# An antibody Fv against a DUF982 protein from Aminobacter

The target was a DUF982 domain-containing protein from Aminobacter, possibly a single domain of the full protein. The binding site combined a stretch of strand and loop, rich in aromatic and acidic side chains, with a loop near the C-terminus.

Target sequence: MEFRPSIWVKEGDFAFFAIASVRDAIDFLDAWPSGKRNSFYYLAANSLQSAVAGAIEPAEARDVFEIFCRETGILVEAKMLD

Starting antibody: VH: QVQLVQSGAEVKKPGSSVKVSCKASGGSIINLAISWVRQAPGQGLEWMGWIFLIFNSVNYAQKFQGRVIITADESSNTAYMELNSLKSEDTAVYYCAKHELDYDSSRGLLSLTEMDIWGQGTMVTVSS VL: DIVLTQTPLSLPVSLGDQASISCRSSQSLVDSNGNTQLHWYLQKPGQSPKLLIYKASNRESGVPDRFSGSGSGTDFTLKISRVEAEDLGVYFCSQTTPSGPLTFGAGTKLELK

Here is the predicted structure of the unmutated complex.
């Protein structure tokens, strides 16, 4: 259940994290602080569980997870490299 | 091996701005994470911020937020640090330095770590 | 911000002495990969800083084996087994953990008695 391409997020001031699969995204959300879980969090979590269940494609869950990353301000976009 | 060569010494008046360049060779600047570090005469090292072009990402130390602008130009393979509203306290040697990058593929973690290559430094003197 | 406290600030030595420099961090420097993000630099008079030791204990290429780094968590030591004239200068510890901005210790000046 790969994400294509991976979604990159900031981790603190000196690191970046690649979310490359539905499992990686679930693990990332499980570590997200409970006091900071908003509607975008729950939409992403529900979509990822639906992808695990086979109800939606990984690409659909990826799009919802990307929205969560953008709305929480952690999303970064890597330049294309050849 | 990557090398970093900085622009020459500058003498500035209070209230003006300075823009120091840091030209990379032996590697493309798009793949480098470059920090700027300054050192006032007889003092220690003070981190100012970094730029990492692959993620179009810049980070500033809070002390310099609003006064420093760090940029880079792919076509000239050069990073820049501009410091505005200069004061006599800004008299220092300014260094650029590249970070090593650690990538843990099993975790997908890319980290900026030690600064292994430093520029030669640029003396900026602010006096009336 | 993570504070790095170096001791001593000045370390007078004779050539051939063993030297030991301490760096203490206000927080653990172990990242989520288990790497310790504490690094040592030497700045000789009139020169830019140069990397000596990375990730607490790894010597950078070209650094003599008389230099060694040790420690974990919050307490770190740089040792020079036999000080040579080329080792004189100011030693800085620095950290690059993801948790906050890059910081330096105040430096330790290694100088002749």
């Amino acid at each position: 259940m790969e994400f294509r391409p991976s979604i990159w997020v900031k981790e603190g001031d000196f690191a970046f994290f690649a979310i490359a699969s539905v499992r990686d995204a679930i693990d990332f959300l499980d570590a997200w602080p409970s006091g900071k879980r908003n509607s975008f969090y729950y939409l992403a979590a529900n979509s990822l569980q639906s992808a695990v269940a086979g109800a939606i494609e990984p690409a659909e869950a990826r799009d919802v997870f990307e929205i969560f990353c953008r709305e929480t301000g952690i999303l970064v976009e890597a330049k294309m490299l050849d | 091996q990557v090398q970093l060569v900085q622009s020459g010494a500058e003498v500035k008046k209070p209230g003006s701005s300075v823009k120091v360049s840091c030209k990379a060779s032996g590697g493309s600047i798009i793949n480098l994470a470059i920090s700027w570090v300054r050192q006032a005469p007889g003092q220690g090292l003070e981190w100012m911020g970094w730029i990492f072009l692959i993620f179009n990402s810049v980070n500033y130390a809070q002390k310099f937020q609003g006064r420093v602008i760090i940029t880079a130009d792919e076509s000239s393979n050069t990073a820049y640090m501009e410091l505005n509203s200069l004061k006599s306290e800004d008299t220092a040697v300014y260094y650029c330095a590249k970070h090593e990058l650690d990538y843990d593929s099993s975790r997908g973690l890319l980290s900026l770590t030690e600064m292994d290559i430093w520029g030669q430094g640029t003396m900026v003197t602010v006096s009336s | 911000d993570i504070v790095l406290t170096q001791t001593p600030l000045s370390l007078p030595v004779s050539l051939g002495d063993q030297a030991s420099i301490s760096c203490r961090s206000s927080q653990s420097l172990v990242d989520s990969n288990g790497n310790t993000q504490l690094h040592w630099y030497l700045q000789k008079p009139g020169q830019s800083p140069k990397l000596l030791i990375y990730k607490a204990s790894n010597r950078e290429s070209g650094v003599p084996d008389r230099f060694s780094g040790s420690g974990s968590g919050t307490d770190f030591t740089l040792k020079i087994s036999r000080v040579e004239a080329e080792d004189l200068g100011v030693y800085f510890c620095s950290q690059t953990t993801p948790s906050g901005p890059l910081t330096f210790g105040a430096g330790t000046k290694l100088e002749l008695k």

All structures and binding outcomes here were computational predictions, and none was measured. Heavy and light chain residues carry the prefixes H: and L: and are numbered sequentially along each chain, while target residues have no prefix.

In the starting model, CDR-H3 formed backbone hydrogen bonds with F14, F16 and A18. CDR-H2 covered W8 and F16 and reached K79, and CDR-L3 met D13 and F14. Each variant was compared with the baseline, the best design up to that point.

## CDR-H2 beside K79

H:I54L was predicted to leave binding about the same and was not kept. Leucine preserved the backbone hydrogen bond to K79 but lost isoleucine's contact with L81, suggesting that this side-chain contact contributed little.

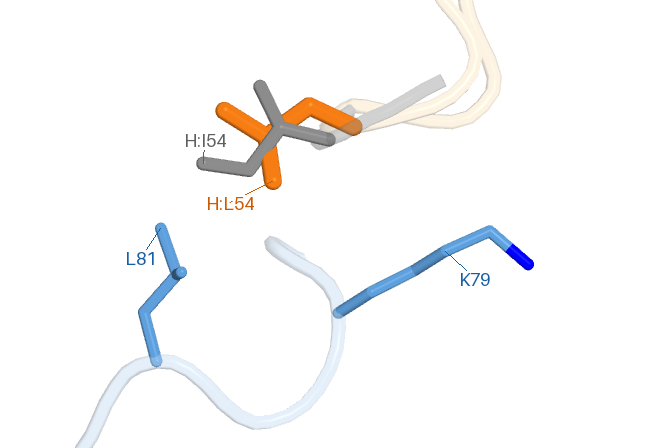
H:I54L near K79 and L81, with the old side chain in gray, the new one in orange and target residues in blue. These views use one predicted model apiece and draw its polar contacts as dashes; a bond that most other predictions lack is treated as absent in the text.

H:L53F also made little difference to predicted affinity, so the baseline stood. Both side chains only grazed K79. Elsewhere, L:P101 gained contact with F14, while H:I30 left K79 and hydrogen bonds from H:W50 and H:N59 to D13 disappeared. The larger ring apparently found nothing useful to grip.

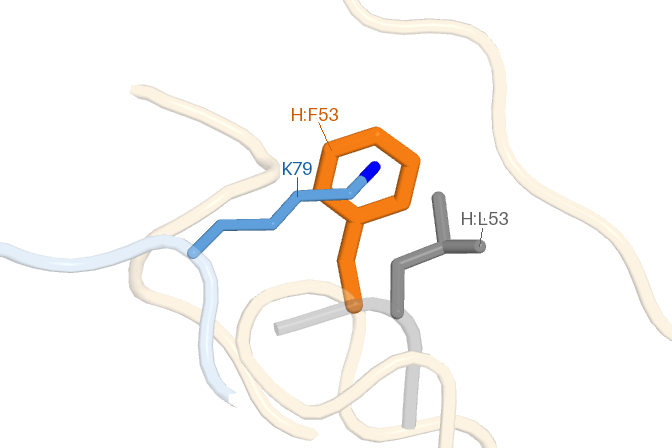
H:L53F beside target K79.

## The light chain around F14

L:T96N was predicted to improve binding and became the new baseline. Threonine had hardly reached F14, whereas asparagine rested against it. The slightly longer side chain may have fitted the ring better, enough to outweigh the loss of H:H99's contact with F14 and a hydrogen bond from H:N59 to D13.

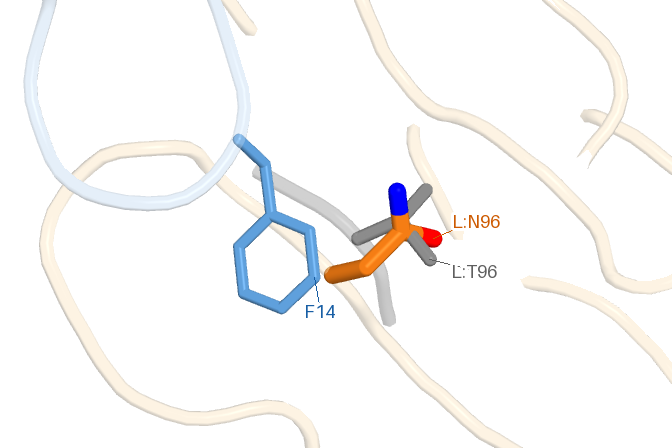
L:T96N beside target F14.

L:L102F was computed to be unfavorable and was dropped. The new ring still touched F14, and H:S57 gained contact with F16. However, H:L112 and L:N96 both lost contact with F14, and H:W50 lost its hydrogen bond to the D13 backbone. Leucine's shape probably left better room for its neighbors.

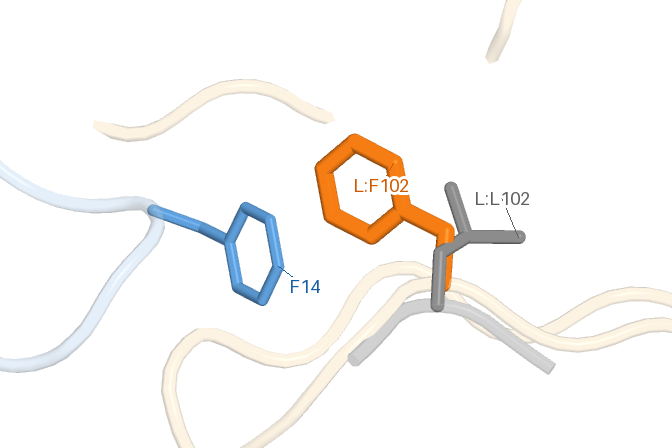
L:L102F beside target F14.

## The heavy chain over W8 and F16

H:L110F was predicted to impair binding severely and was discarded. Leucine had lain against W8 while its backbone hydrogen-bonded to F16. With phenylalanine, the complex could not be modelled reliably, so there were no new contacts to inspect. A broad, rigid ring may not have fitted the space.

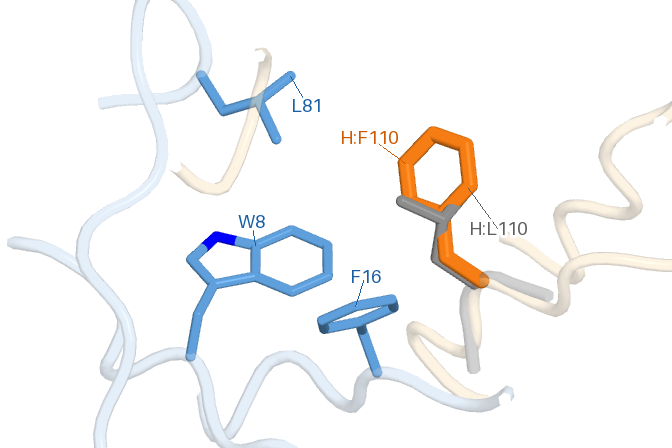
H:L110F with target W8, F16 and L81.

H:L110K was far less likely to bind, by the model, and was also set aside. Again, no dependable binding arrangement emerged. Lysine would have brought a charge to the greasy surface at W8. Together, these substitutions suggested a need for both leucine's compact shape and its nonpolar character.

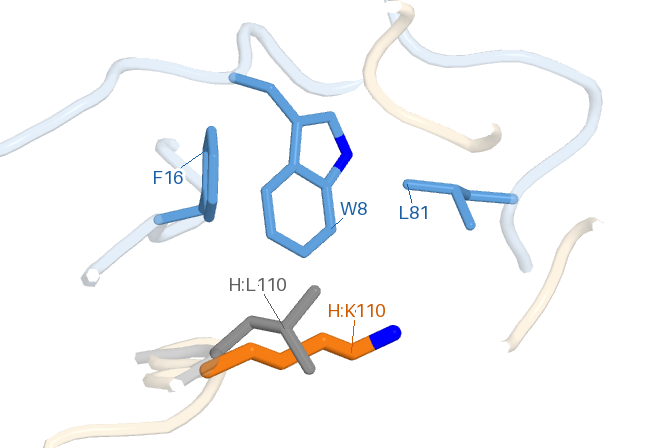
H:L110K with target W8, F16 and L81.

H:F55Y gave much lower predicted affinity, and phenylalanine stayed. Tyrosine touched the same W8, F16, V76 and A78, and H:S57 and H:L110 even gained contacts with F16, so the contacts did not explain the drop. One possibility is that the added hydroxyl was costly to bury in this hydrophobic pocket.

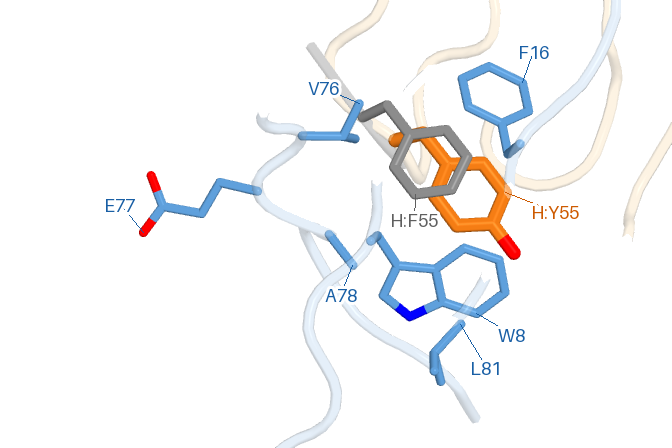
H:F55Y among target W8, F16, V76, E77, A78 and L81.

## Charged residues along the rim

H:N56W was computed to be roughly neutral and was not adopted. Asparagine had only brushed K79. Tryptophan lay against it, and H:E74 formed a salt bridge with the same lysine. Such contacts may be worth little when a flexible side chain can remain solvated instead.

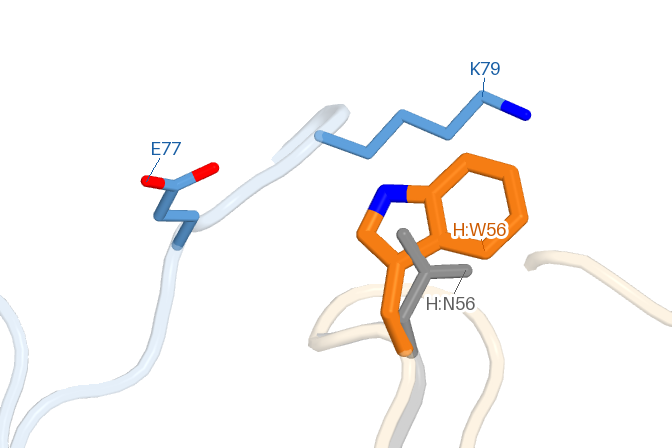
H:N56W near target E77 and K79.

H:N59D was expected to hurt binding, so asparagine remained. It had hydrogen-bonded to the D13 backbone. Aspartate gave up that bond and formed a salt bridge with K10, which also gained a hydrogen bond from H:S57. But the new negative charge sat close to D13, and repulsion plausibly outweighed those gains.

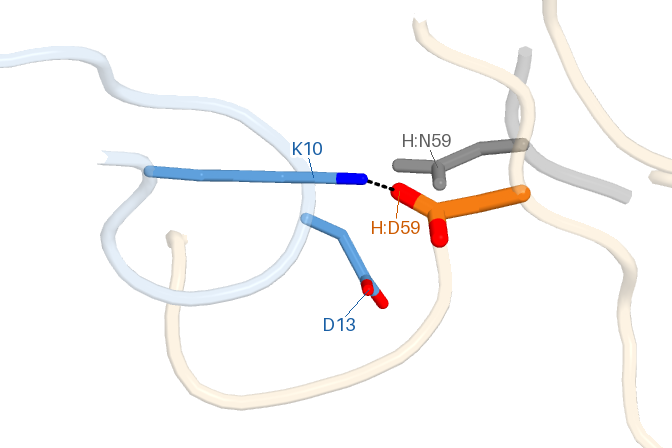
H:N59D with target K10 and D13.

L:P98Q raised predicted affinity and joined L:T96N in the baseline. Glutamine kept proline's backbone hydrogen bond with D13. The new interactions came from other residues, as H:N59 and the backbone of L:G100 each hydrogen-bonded to D13. Removing proline's constraint may have let CDR-L3 settle around the aspartate.

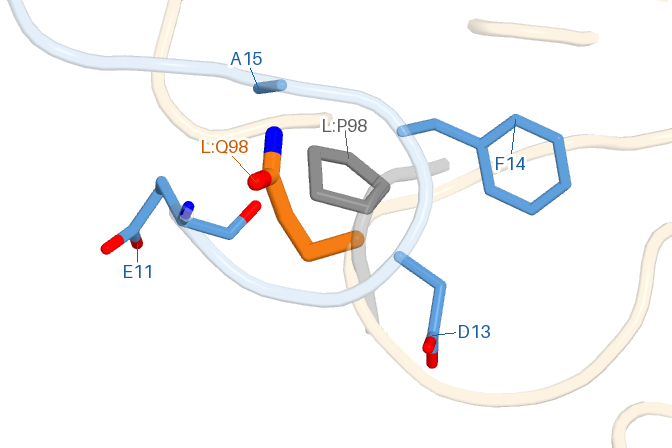
L:P98Q near target E11, D13, F14 and A15.

## The aromatic strand and the K79 loop

H:L112K was predicted to impair binding sharply and was not retained. Leucine had nestled against F14 and F16 and made a backbone hydrogen bond with F14. The lysine variant yielded no trustworthy model of the complex. Burying a charge where a nonpolar side chain had joined these rings was a likely cause.

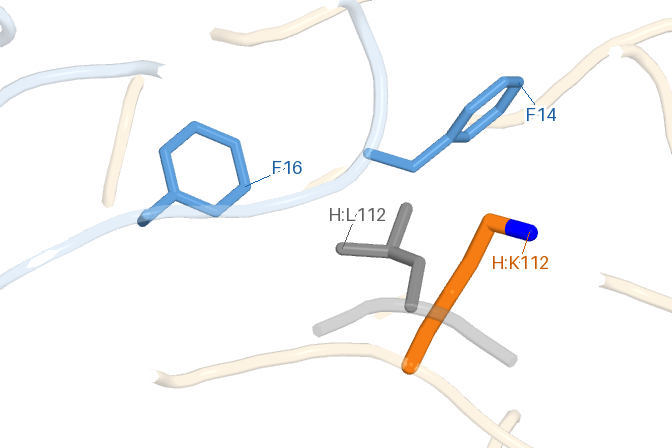
H:L112K with target F14 and F16.

H:N56E left predicted binding essentially unchanged, and the baseline held. Glutamate turned asparagine's glancing contact with K79 into closer packing and a salt bridge. As with tryptophan here, engaging K79 brought no clear benefit, perhaps because pairing the charges only repaid the cost of shedding water.

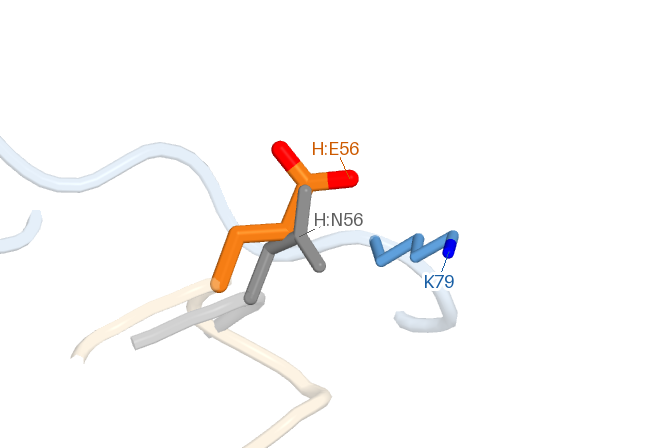
H:N56E beside target K79.

H:I54V was about as likely to bind as the baseline, by the model, and was not carried forward. Isoleucine touched M80 in this baseline. The smaller valine lost that contact but kept the backbone hydrogen bond to K79. Like the leucine variant, it suggested that the exact aliphatic side chain mattered little.

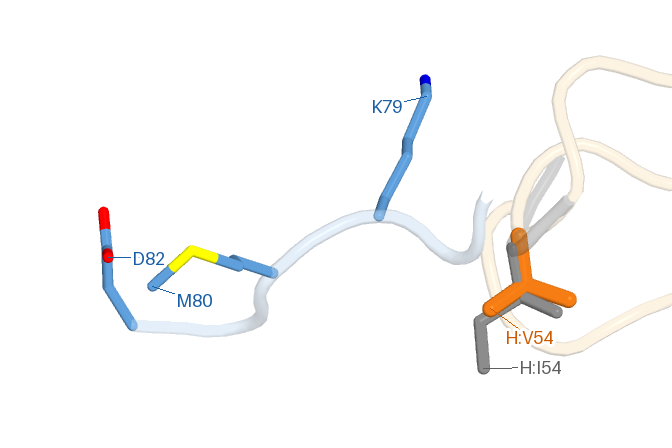
H:I54V near target K79, M80 and D82.

## CDR-L3 at D13 and F14

L:G100S was computed to be favorable and entered the baseline. Glycine had offered D13 only a backbone hydrogen bond. Serine kept it, made close contact and added a side-chain hydrogen bond, as a small hydroxyl donor readily does with a carboxylate.

Nearby, L:S32 and L:Q98 gained hydrogen bonds to E11, while H:L109 lost contact with it. H:N59 traded its bond to the D13 backbone for packing against that residue. The predicted gain probably reflected this wider polar network.

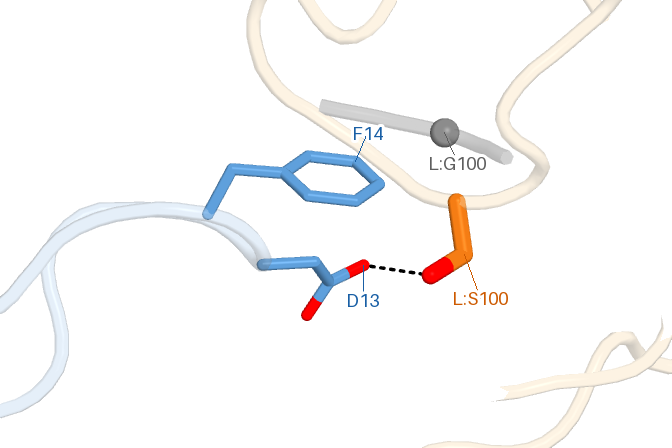
L:G100S with target D13 and F14.

L:L102M lowered predicted affinity, and leucine was retained. Methionine still touched F14, L:Q98 reached A15, and H:N59 switched from packing against D13 back to bonding with its backbone. However, the hydrogen bonds from L:S32 and L:Q98 to E11 vanished. As with phenylalanine, a differently shaped hydrophobic residue seemed to disturb the surrounding contacts.

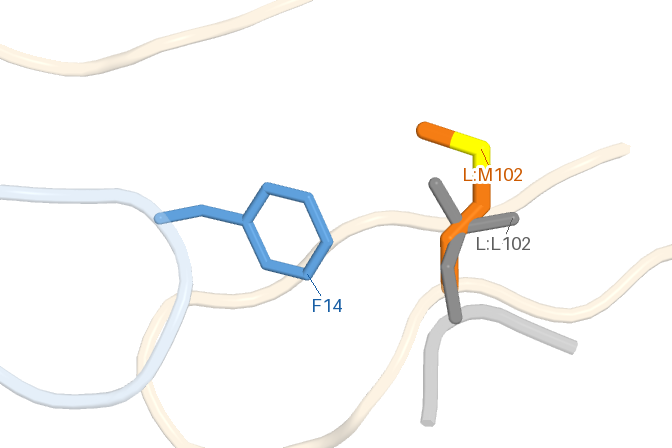
L:L102M beside target F14.

## The whole interface

The best design carried L:T96N, L:P98Q and L:G100S, all in CDR-L3. It was predicted to bind far better than the starting antibody, although confidence in its modelled interface was only moderate.

Final antibody: VH: QVQLVQSGAEVKKPGSSVKVSCKASGGSIINLAISWVRQAPGQGLEWMGWIFLIFNSVNYAQKFQGRVIITADESSNTAYMELNSLKSEDTAVYYCAKHELDYDSSRGLLSLTEMDIWGQGTMVTVSS VL: DIVLTQTPLSLPVSLGDQASISCRSSQSLVDSNGNTQLHWYLQKPGQSPKLLIYKASNRESGVPDRFSGSGSGTDFTLKISRVEAEDLGVYFCSQNTQSSPLTFGAGTKLELK

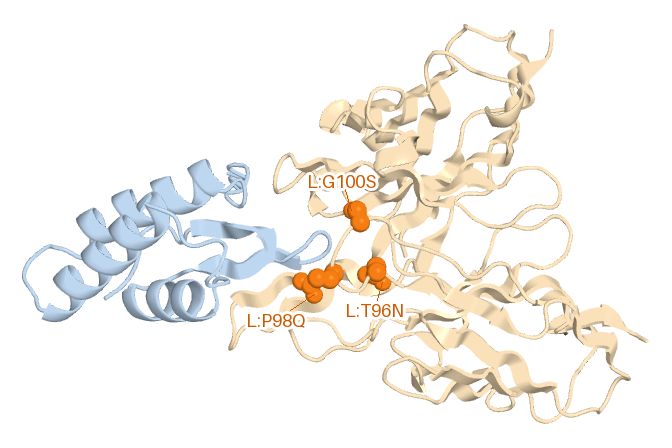
The final complex, with the target in pale blue, the antibody in pale orange and side chains that differ from the start as orange spheres.

## What this target wants

The predictions favored a closely fitted hydrophobic core over W8, F14 and F16. That meant phenylalanine at H:55 and leucine at H:110, H:112 and L:102, supported by the untested aromatics H:W47, H:W50 and H:F52 and by backbone hydrogen bonds from CDR-H3. They disfavored lysine at H:110 or H:112, a ring at H:110, a hydroxyl on H:F55, and phenylalanine or methionine at L:102.

Around the acidic E11 and D13, the predictions favored neutral polar residues: glutamine at L:98, serine at L:100 and asparagine at H:59, with another asparagine at L:96 against F14. A negative charge beside D13 was best avoided, even when it could pair with K10. Near K79, H:53, H:54 and H:56 tolerated the substitutions tried, but extra bulk or a salt bridge there brought no clear predicted gain.